A flat helical face is a hard thing for an antibody to grip. This one mixes leucines and alanines with a run of acidic side chains, so a binder has to satisfy negative charge and cover greasy patches side by side. Beside the helix lies a glycine-rich loop, which offers mostly backbone to hold, and near that sits a chain end with two neighbouring prolines, flat and nonpolar.

The target is a resolvase/invertase-type recombinase catalytic domain-containing protein from Streptomyces, a member of a family of enzymes that cut and rejoin DNA. The binder is an antibody Fv, a heavy chain (H:) paired with a light chain (L:). Both structures and outcomes here are computed, not measured: they are what a structure prediction model expects, and real binding may differ.

Target sequence: MTAPPPLAYIYDRCVTSNPALLDLRLAACTEYLAEQGWHGAGRFVDFGDDALTKGPRPEFDAMLRAMREAAGRERVCLVYDWGRLSHDLDHRQKFTDAVLATGAWLTTVGGQTVRAGAVPDGRLTAGPVIV

Starting binder, both chains: VH: EVKLQESGAELVKPGASVKLSCKASGYNFLVARLDWVKQRPGQGLEWIGNIAPVLRRVNYNEKFKNKATLTVDTSSSTAYMQLSSLTSDDSAVYYCAREDVGAGTGQPIGLGFWGQGTSVTVSS VL: DIVMTQSQKFMSTSVGDRVSITCKASQNPYNQLSWYQQKPGKSPKPLIYWVSNRHTGVPDRFTGSRSGTDFTLTISNVQSEDLADYFCEQRLKRTLTFGAGTKLELK

This is the structural model for those sequences.
Amino acid sequence: MTAPPPLAYIYDRCVTSNPALLDLRLAACTEYLAEQGWHGAGRFVDFGDDALTKGPRPEFDAMLRAMREAAGRERVCLVYDWGRLSHDLDHRQKFTDAVLATGAWLTTVGGQTVRAGAVPDGRLTAGPVIV
Amino acid sequence: EVKLQESGAELVKPGASVKLSCKASGYNFLVARLDWVKQRPGQGLEWIGNIAPVLRRVNYNEKFKNKATLTVDTSSSTAYMQLSSLTSDDSAVYYCAREDVGAGTGQPIGLGFWGQGTSVTVSS
Amino acid sequence: DIVMTQSQKFMSTSVGDRVSITCKASQNPYNQLSWYQQKPGKSPKPLIYWVSNRHTGVPDRFTGSRSGTDFTLTISNVQSEDLADYFCEQRLKRTLTFGAGTKLELK
């Protein structure tokens, strides 16, 4: 009996309401999770500029709540690129740390990952920067 | 409404190649994978492969890896499948189908829309 | 690849009956299991996704279920329009495979 697949939580941040670009990024995330054999557990999209340091991100917060409620399952935050978290590197680190605090890990559709701690084969590592 | 219009029936010689088309309308062509499925007369369904226009990835059933080539033309919203080195075993109806996705989850939910099918007959 | 086995090629039934069509997976596909209906000369239609969820427009008499790696499509109160071929399909990871199909016929 094998472990159930990871739960994938898609997150996107869109500075403008451009439905074509957002739709393309969301489709890329779905293709990526499907190729990994993961279960899509939700799509969470916030609109607005990430220049707000402590401003609310209601969809990001909802994603964190869903991830905490699913503790006991492997969970991954899936983004198109790291800019979906924030273009500001300090804020990006804060959002990354918030995901890691739930016990989940993060990845982009390019396969760049962030995990708490690391082993030599790239598992559980503080992950790569935006490509 | 979503529509997948496949090309017309083909009568071809053994050893030839044929290129089938599937023109999509009613949605943004780039946001969904398209799959190709073979059905011989009186037989079941065989998955040939799929193509994801966003990530530019093609996945093939190993049985068809040297038989079928999947491509897209995004400017015309059209998917293509070329079948090479045709034999009588390739005589079948070929379907294109669009993958659906659960909007709230982002998880694929299956082949929600199907074309009408293209009949290919390989005869000597 | 995951092999999907529909051991019954044909099943005979009567209008109003309850029928169960089975599909066995060689490996656990988790929830990536779908059912399709195909009538003669027509394209397949989606019925069930994620084991037990009905596609839009599919009547309540169609239900999907599982026990381990055994999957079941149940049709309650069979109607004449339900006479068709039924295929299971798994889509875990990069590959999709179909069962060979079960033809539902009237007695």
């Amino acid at each position: 009996m094998t472990a159930p697949p990871p739960l994938a939580y898609i997150y996107d941040r869109c500075v403008t309401s451009n439905p074509a670009l957002l739709d393309l990024r969301l489709a890329a995330c779905t293709e990526y999770l499907a190729e990994q054999g993961w279960h899509g557990a939700g799509r969470f999209v916030d609109f607005g500029d990430d220049a707000l340091t402590k401003g609310p991100r209601p969809e990001f917060d909802a994603m964190l709540r869903a991830m905490r409620e699913a503790a006991g399952r492997e969970r991954v935050c899936l983004v198109y690129d790291w800019g979906r978290l924030s273009h500001d590197l300090d804020h990006r680190q804060k959002f990354t740390d918030a995901v890691l605090a739930t016990g989940a890990w993060l990845t982009t559709v390019g396969g760049q990952t962030v995990r708490a701690g690391a082993v030599p084969d790239g598992r559980l590592t503080a992950g790569p920067v935006i490509v | 409404e979503v529509k997948l219009q496949e090309s017309g029936a083909e009568l071809v010689k053994p050893g030839a190649s044929v290129k089938l088309s599937c023109k999509a309308s009613g949605y943004n062509f780039l946001v969904a994978r398209l799959d190709w499925v073979k059905q011989r007369p009186g037989q079941g369904l065989e998955w040939i492969g799929n193509i994801a226009p966003v990530l530019r990835r093609v996945n093939y059933n190993e049985k068809f890896k040297n038989k079928a080539t999947l491509t897209v033309d995004t400017s015309s919203s059209t998917a293509y499948m070329q079948l090479s080195s045709l034999t009588s075993d390739d005589s079948a109806v070929y379907y294109c189908a669009r993958e659906d996705v659960g909007a709230g989850t982002g998880q694929p939910i299956g082949l929600g829309f199907w074309g009408q099918g293209t009949s290919v007959t390989v005869s000597s | 690849d995951i092999v999907m086995t529909q051991s019954q090629k044909f099943m005979s039934t009567s209008v109003g009956d309850r029928v169960s069509i089975t599909c066995k997976a060689s490996q656990n596909p988790y929830n990536q299991l779908s059912w399709y209906q195909q009538k003669p000369g027509k394209s397949p239609k989606p019925l069930i996704y994620w084991v037990s969820n009905r596609h839009t427009g599919v009547p309540d008499r169609f239900t999907g279920s599982r026990s381990g790696t055994d999957f079941t499509l149940t049709i309650s109160n069979v109607q004449s329009e339900d006479l068709a071929d039924y295929f299971c399909e798994q889509r875990l990871k990069r590959t999709l495979t179909f069962g060979a199909g079960t033809k539902l016929e009237l007695k």

Residues are numbered sequentially along each chain, not by an antibody scheme. Residues with a prefix belong to the binder. In the starting model, the heavy chain lies along the target's helices, with H:L30 on L24, H:V31 on D23, and H:R57 and H:N59 at E35. Its third loop reaches T30 and the glycine loop, G40 to G42. The light chain covers the target's first few residues and adds a salt bridge from L:R94 to E35.

The first mutant is H:T105->V, in the third heavy loop. T105 pairs backbone to backbone with the target's G42. Swap in H:T105->V and the binder ends up a weaker binder, by prediction. V105 sits near G40, A41 and G42 without a firm contact, and the backbone pairing is gone. H:N59 also loses its hydrogen bond to E35, while H:R33 gains a salt bridge with E31 and H:V54 packs against A27. The lost pairing with G42 is a plausible reason. The working design keeps T105.

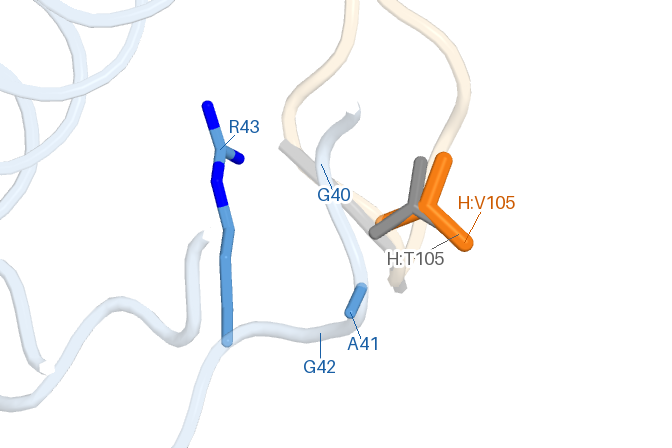
Close-up of H:T105->V with target residues G40, A41, G42 and R43; the old side chain is gray, the new one orange and the target blue. Dashes in these pictures mark polar contacts in a single prediction; only those that persist from model to model count as bonds in the text.

One position along is H:G106->L. G106 has no side chain, and its backbone hydrogen-bonds to the target's T30. So here's the deal with the H:G106->L variant: it is predicted to bind the target far worse. The model no longer settles on a definite placement for L106, so there are no new contacts to read. Probably a bulky side chain has no room where glycine had none. G106 stays.

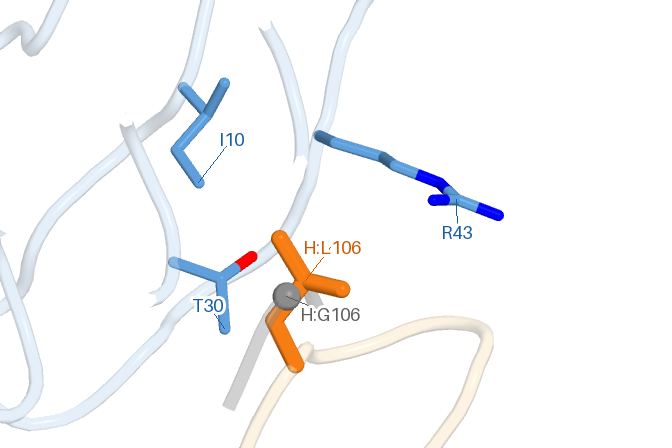
Close-up of H:G106->L with target residues I10, T30 and R43.

Now a double mutant, H:T105->I + L:Y30->R. T105 holds the G42 backbone pairing. L:Y30, in the first light-chain loop, packs against A3, P4 and P5, and its side chain hydrogen-bonds to T2 and to the backbone of A3. Bottom line on H:T105->I + L:Y30->R: much poorer predicted binding. Neither new residue gets a reliable position. Arginine gives up an aromatic ring that lay against prolines, which may hurt, but the two swaps came together and the blame can't be divided. Neither is carried forward.

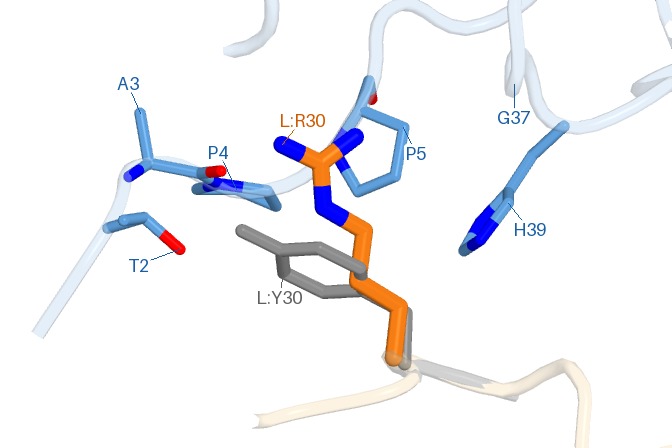
Close-up of L:Y30->R, laid onto the earlier design's pose, with target residues T2, A3, P4, P5, G37 and H39.

H:Q107->T shortens a side chain that lies over H39 and G40 and hydrogen-bonds to the backbone of G40. QC pass | mut H:Q107->T | predicted affinity flag: DOWN. T107 keeps the hydrogen bond to G40's backbone but loses the packing on both residues. The likely reason is size: threonine is polar enough to make the bond, yet too short to cover the histidine as well. Q107 remains in the working design.

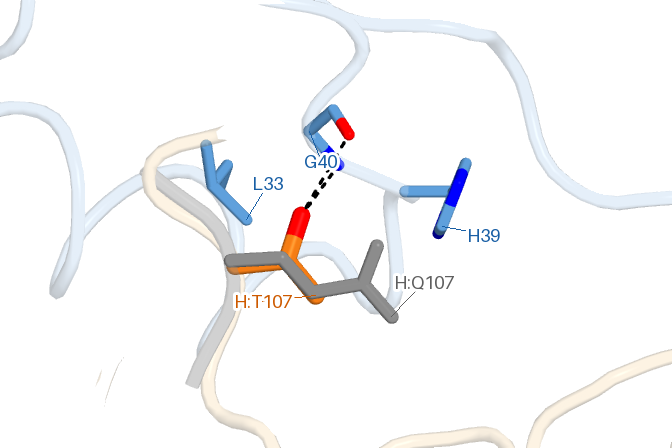
Close-up of H:Q107->T with target residues L33, H39 and G40.

H:L55->H is in the second heavy loop. L55 packs on A28 and E31, and its backbone hydrogen-bonds to E31. Swap in H:L55->H and the binder ends up weaker in the model's view. H55 now hydrogen-bonds to E31 but no longer packs on A28. Elsewhere, L:R94 gains a hydrogen bond to E35's backbone and H:P108 loses its packing on T30. One reading is that the polar ring makes a poorer partner for the alanine than leucine did. L55 is kept.

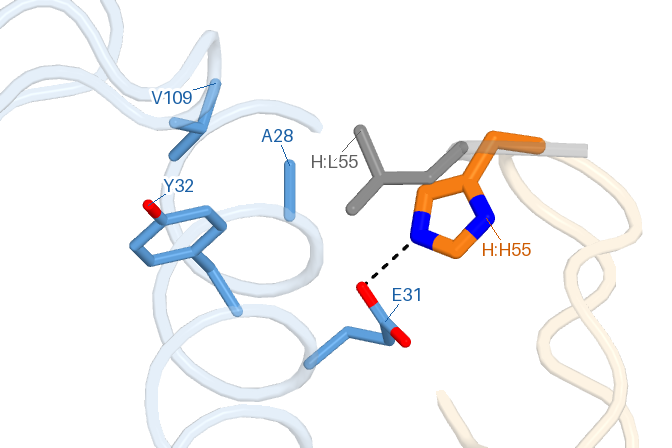
Close-up of H:L55->H with target residues A28, E31, Y32 and V109.

H:V31->N changes the first heavy loop, where V31 packs on D23, close to L24 and A27. So here's the deal with the H:V31->N variant: the prediction has it binding the target far worse. N31 has no dependable position in the model. Asparagine is similar in size to valine but polar, so the loss of a nonpolar side chain near L24 and A27 is a reasonable suspect. The swap is dropped.

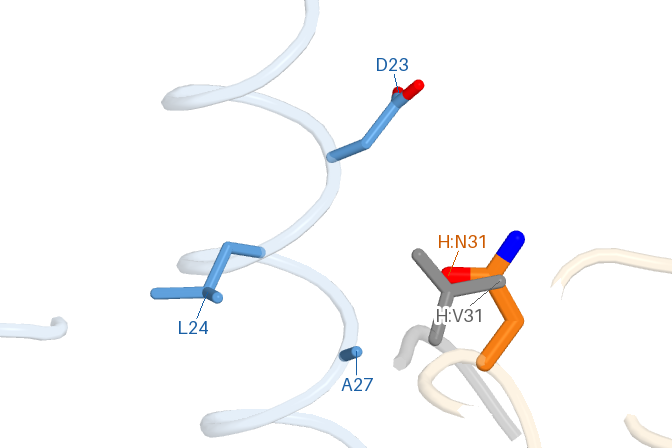
Close-up of H:V31->N with target residues D23, L24 and A27.

Another pair follows: H:L30->I + H:R57->D. L30 packs on L24, and R57 lies against E35. Bottom line on H:L30->I + H:R57->D: predicted binding is far poorer. The model can't place either new side chain with any certainty. Putting a negative aspartate where a positive arginine faced a glutamate should cause repulsion, while leucine to isoleucine is a mild change in shape. That makes R57->D the easier one to suspect, but no mutant here separates them. L30 and R57 both stay.

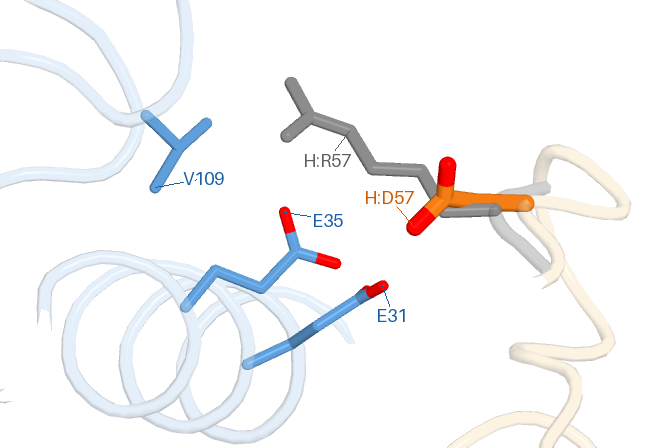
Close-up of H:R57->D, laid onto the earlier design's pose, with target residues E31, E35 and V109.

H:G106->N returns to the glycine whose backbone bonds to T30, this time with a polar side chain smaller than leucine. QC pass | mut H:G106->N | predicted affinity flag: DOWN, and by a lot. N106 finds no settled place either. Greasy and polar replacements both fail in the model, which suggests that the trouble is having a side chain here at all, not its polarity. The glycine is retained.

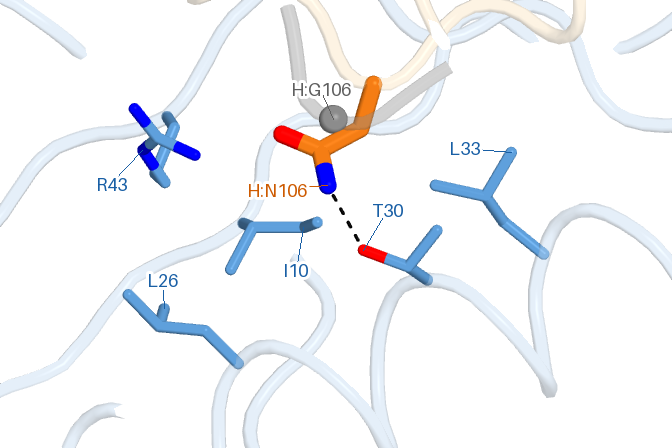
Close-up of H:G106->N with target residues I10, L26, T30, L33 and R43.

H:N28->D sits at the edge of the interface, where N28 comes near L24 but makes no firm contact. Swap in H:N28->D and the binder ends up far weaker, according to the prediction. D28's position can't be trusted, and so slight a contact doesn't account for so large a drop. Asparagine and aspartate are nearly the same size, so the added negative charge, facing an acidic surface, is the obvious candidate. N28 stays.

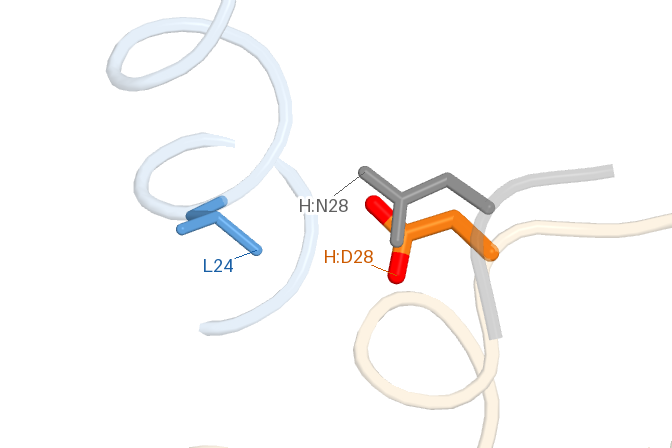
Close-up of H:N28->D with target residue L24.

L:Y30->W puts a larger aromatic ring at the light-chain position that packs on A3, P4 and P5 and hydrogen-bonds to T2 and A3's backbone. So here's the deal with the L:Y30->W variant: it is predicted to bind the target better. W30 packs on T2, A3, P4 and P5, and both hydrogen bonds are gone. The broader ring over this nonpolar stretch probably more than repays them. W30 joins the working design.

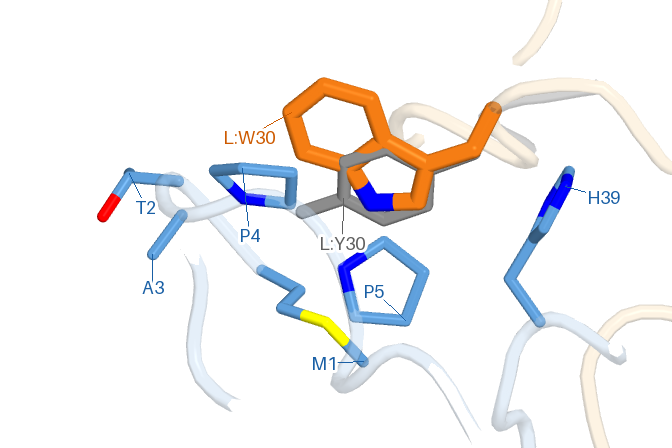
Close-up of L:Y30->W with target residues M1, T2, A3, P4, P5 and H39.

With W30 in place, H:V31->L + H:T105->V combines a longer greasy side chain at the D23 contact with the valine that replaces the G42-pairing threonine. Bottom line on H:V31->L + H:T105->V: predicted binding is about unchanged. L31 packs on both D23 and L24, while V105 again lacks the backbone pairing. H:Q107 also picks up L33, and L:K93 picks up Q36. Gains at L31 may offset the loss at V105, though the pair doesn't prove it. Neither swap is kept.

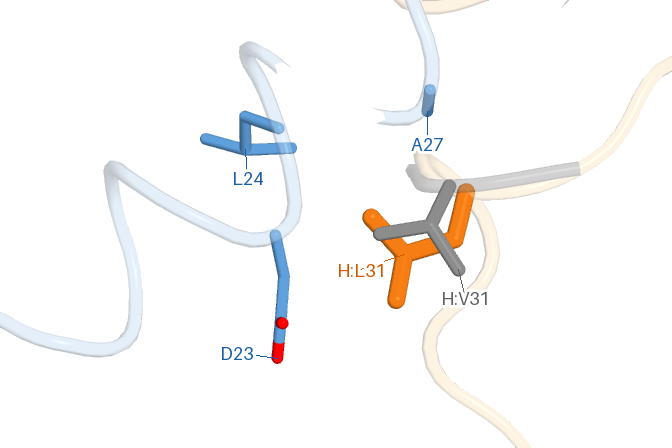
Close-up of H:V31->L with target residues D23, L24 and A27.

H:T105->S + L:K93->G trims two side chains. T105 pairs with G42 through its backbone, and K93 hovers near A34, E35, Q36 and G37 without gripping any of them. QC pass | mut H:T105->S + L:K93->G | predicted affinity flag: UP. S105 keeps the G42 pairing, and G93 still only skirts the target. H:L55 even loses its packing on A28. The contacts don't explain the gain, and it can't be assigned to either swap. Both enter the working design.

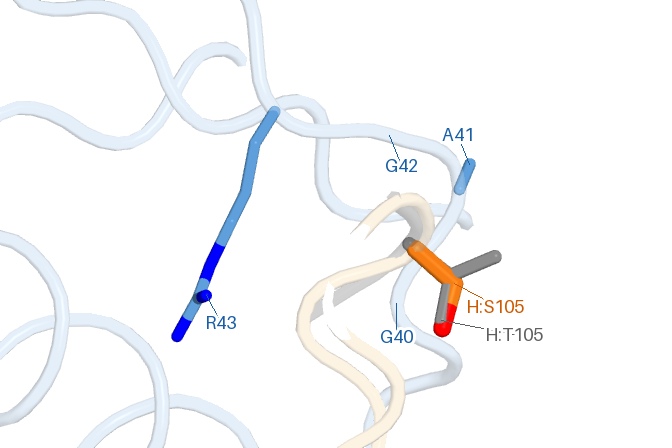
Close-up of H:T105->S with target residues G40, A41, G42 and R43.

L:L96->T exchanges a greasy side chain for a small polar one, at a position with no steady contact with the target. Swap in L:L96->T and the binder ends up binding just like the working design, as far as the model can tell. T96 makes no steady contact either, so there is little at the interface for the swap to alter. L96 stays.

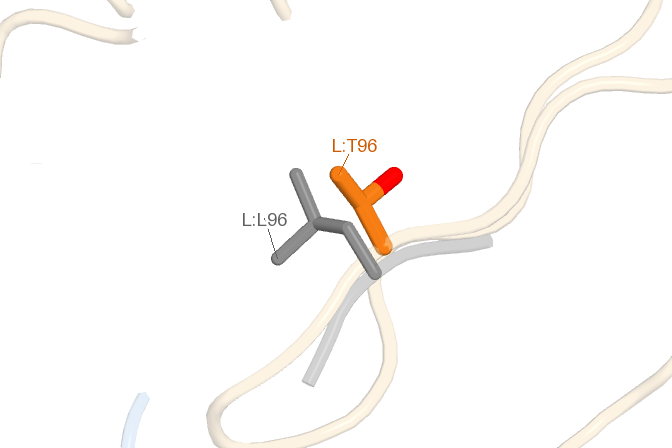
Close-up of L:L96->T, with no target residue close enough to be drawn.

L:N31->D adds a negative charge beside W30, at a residue that hydrogen-bonds to the target's H39. So here's the deal with the L:N31->D variant: its predicted binding is about the same. D31 still hydrogen-bonds to H39, and keeping that bond is the likely reason so little changes. N31 remains.

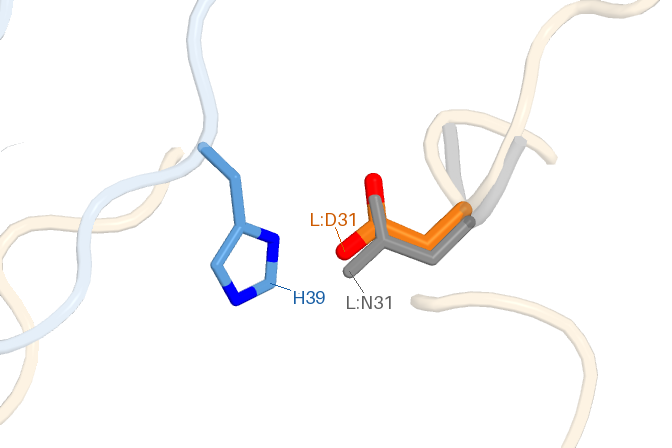
Close-up of L:N31->D with target residue H39.

H:P108->I replaces a rigid ring with a branched greasy chain, at a spot where P108 packs on T30 and A34. Bottom line on H:P108->I: improved binding, in the model's estimate. Yet I108 packs only on T30, and neighbouring H:Q107 loses its packing on G40. The listed contacts shrink, so they don't explain the gain; all that can be said is that a nonpolar side chain still covers T30. I108 joins the working design.

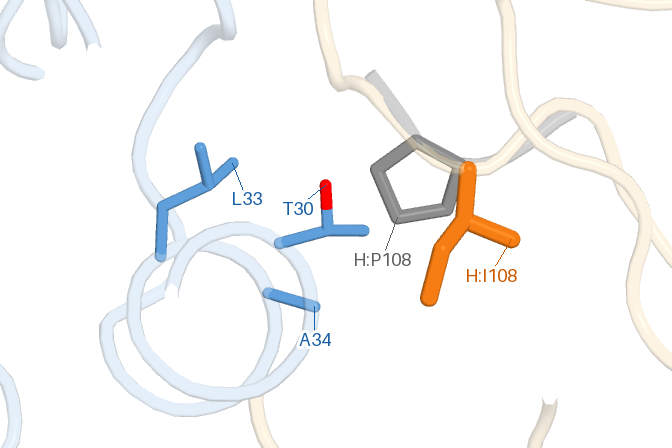
Close-up of H:P108->I with target residues T30, L33 and A34.

H:S105->K tries a long, positively charged side chain where S105 pairs with G42. QC pass | mut H:S105->K | predicted affinity flag: FLAT. K105 keeps the backbone pairing and also packs on A41. The extra contact brings no predicted benefit, but the long chain seems to be tolerated while the pairing survives. S105 stays.

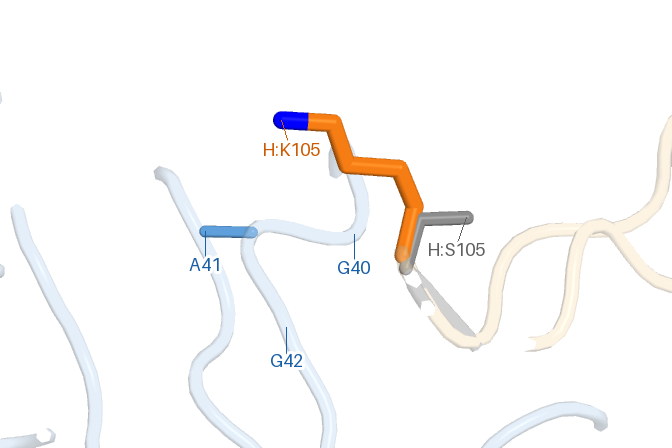
Close-up of H:S105->K with target residues G40, A41 and G42.

H:Q107->Y puts a large aromatic ring where Q107 packs on H39 and hydrogen-bonds to G40's backbone. Swap in H:Q107->Y and the binder ends up far weaker, the model predicts. On paper Y107 touches more: it packs on L33, W38, H39 and G40, and its side chain bonds to W38's backbone instead of G40's. H:A52 gains packing on E31, while L:L92 loses G37. Added contacts clearly don't explain a drop. The ring's bulk may disturb the fit of the loop, but that is a guess. Q107 stays.

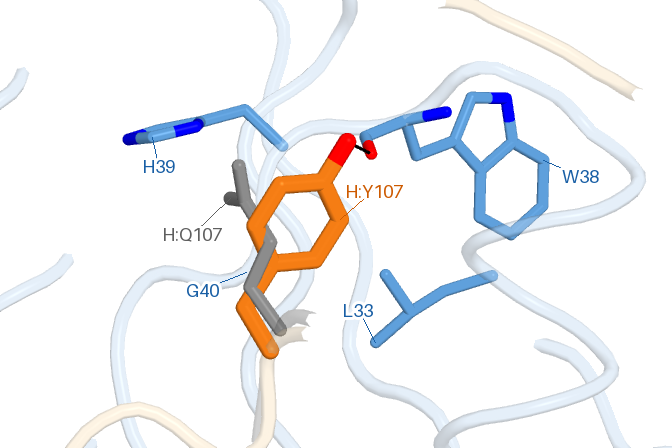
Close-up of H:Q107->Y with target residues L33, W38, H39 and G40.

The best design overall is therefore the start plus L:Y30->W, H:T105->S, L:K93->G and H:P108->I, and it is predicted to bind far better than the start.

Final binder, both chains: VH: EVKLQESGAELVKPGASVKLSCKASGYNFLVARLDWVKQRPGQGLEWIGNIAPVLRRVNYNEKFKNKATLTVDTSSSTAYMQLSSLTSDDSAVYYCAREDVGAGSGQIIGLGFWGQGTSVTVSS VL: DIVMTQSQKFMSTSVGDRVSITCKASQNPWNQLSWYQQKPGKSPKPLIYWVSNRHTGVPDRFTGSRSGTDFTLTISNVQSEDLADYFCEQRLGRTLTFGAGTKLELK

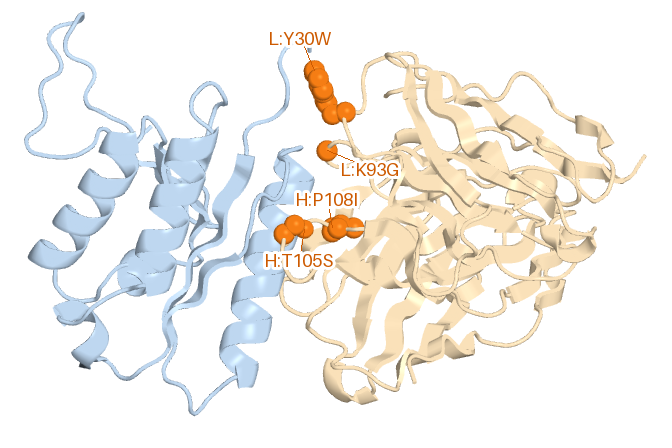
The whole final complex, with the target in pale blue, the binder in pale orange and the side chains that differ from the start as orange spheres.

So what does this target want, as far as the predictions go? They favor a positive charge at the acidic end of the helix: in the final model H:R33, H:R57 and L:R94 all form salt bridges with E35, and H:N59 adds a hydrogen bond. Avoid new negative charge on the heavy-chain side. H:N28->D does badly alone, and H:R57->D does badly in company. L:N31->D, over at H39, is harmless.

Around D23 and L24, greasy side chains at H:L30 and H:V31 suit the surface. Asparagine at 31 is costly, while leucine there is tolerated, at least alongside a second swap. T30 is covered by H:V101 and H:I108.

At the glycine loop, the predictions favor leaving H:G106 bare, since both side chains tried there cost a lot. At H:105, threonine, serine and lysine all keep the backbone pairing with G42. Valine loses it, and is worse alone but neutral beside H:V31->L. H:Q107 looks well sized for H39 and G40: threonine is worse and tyrosine much worse.

At the chain end, a broad aromatic at L:30 is the clearest single lesson, with tryptophan favored over tyrosine on T2, A3, P4 and P5. Arginine was tried there only alongside another swap, in a mutant that fared far worse. And a longer contact list is no guarantee: H:Q107->Y gains contacts and is predicted to lose affinity, while H:P108->I does the reverse.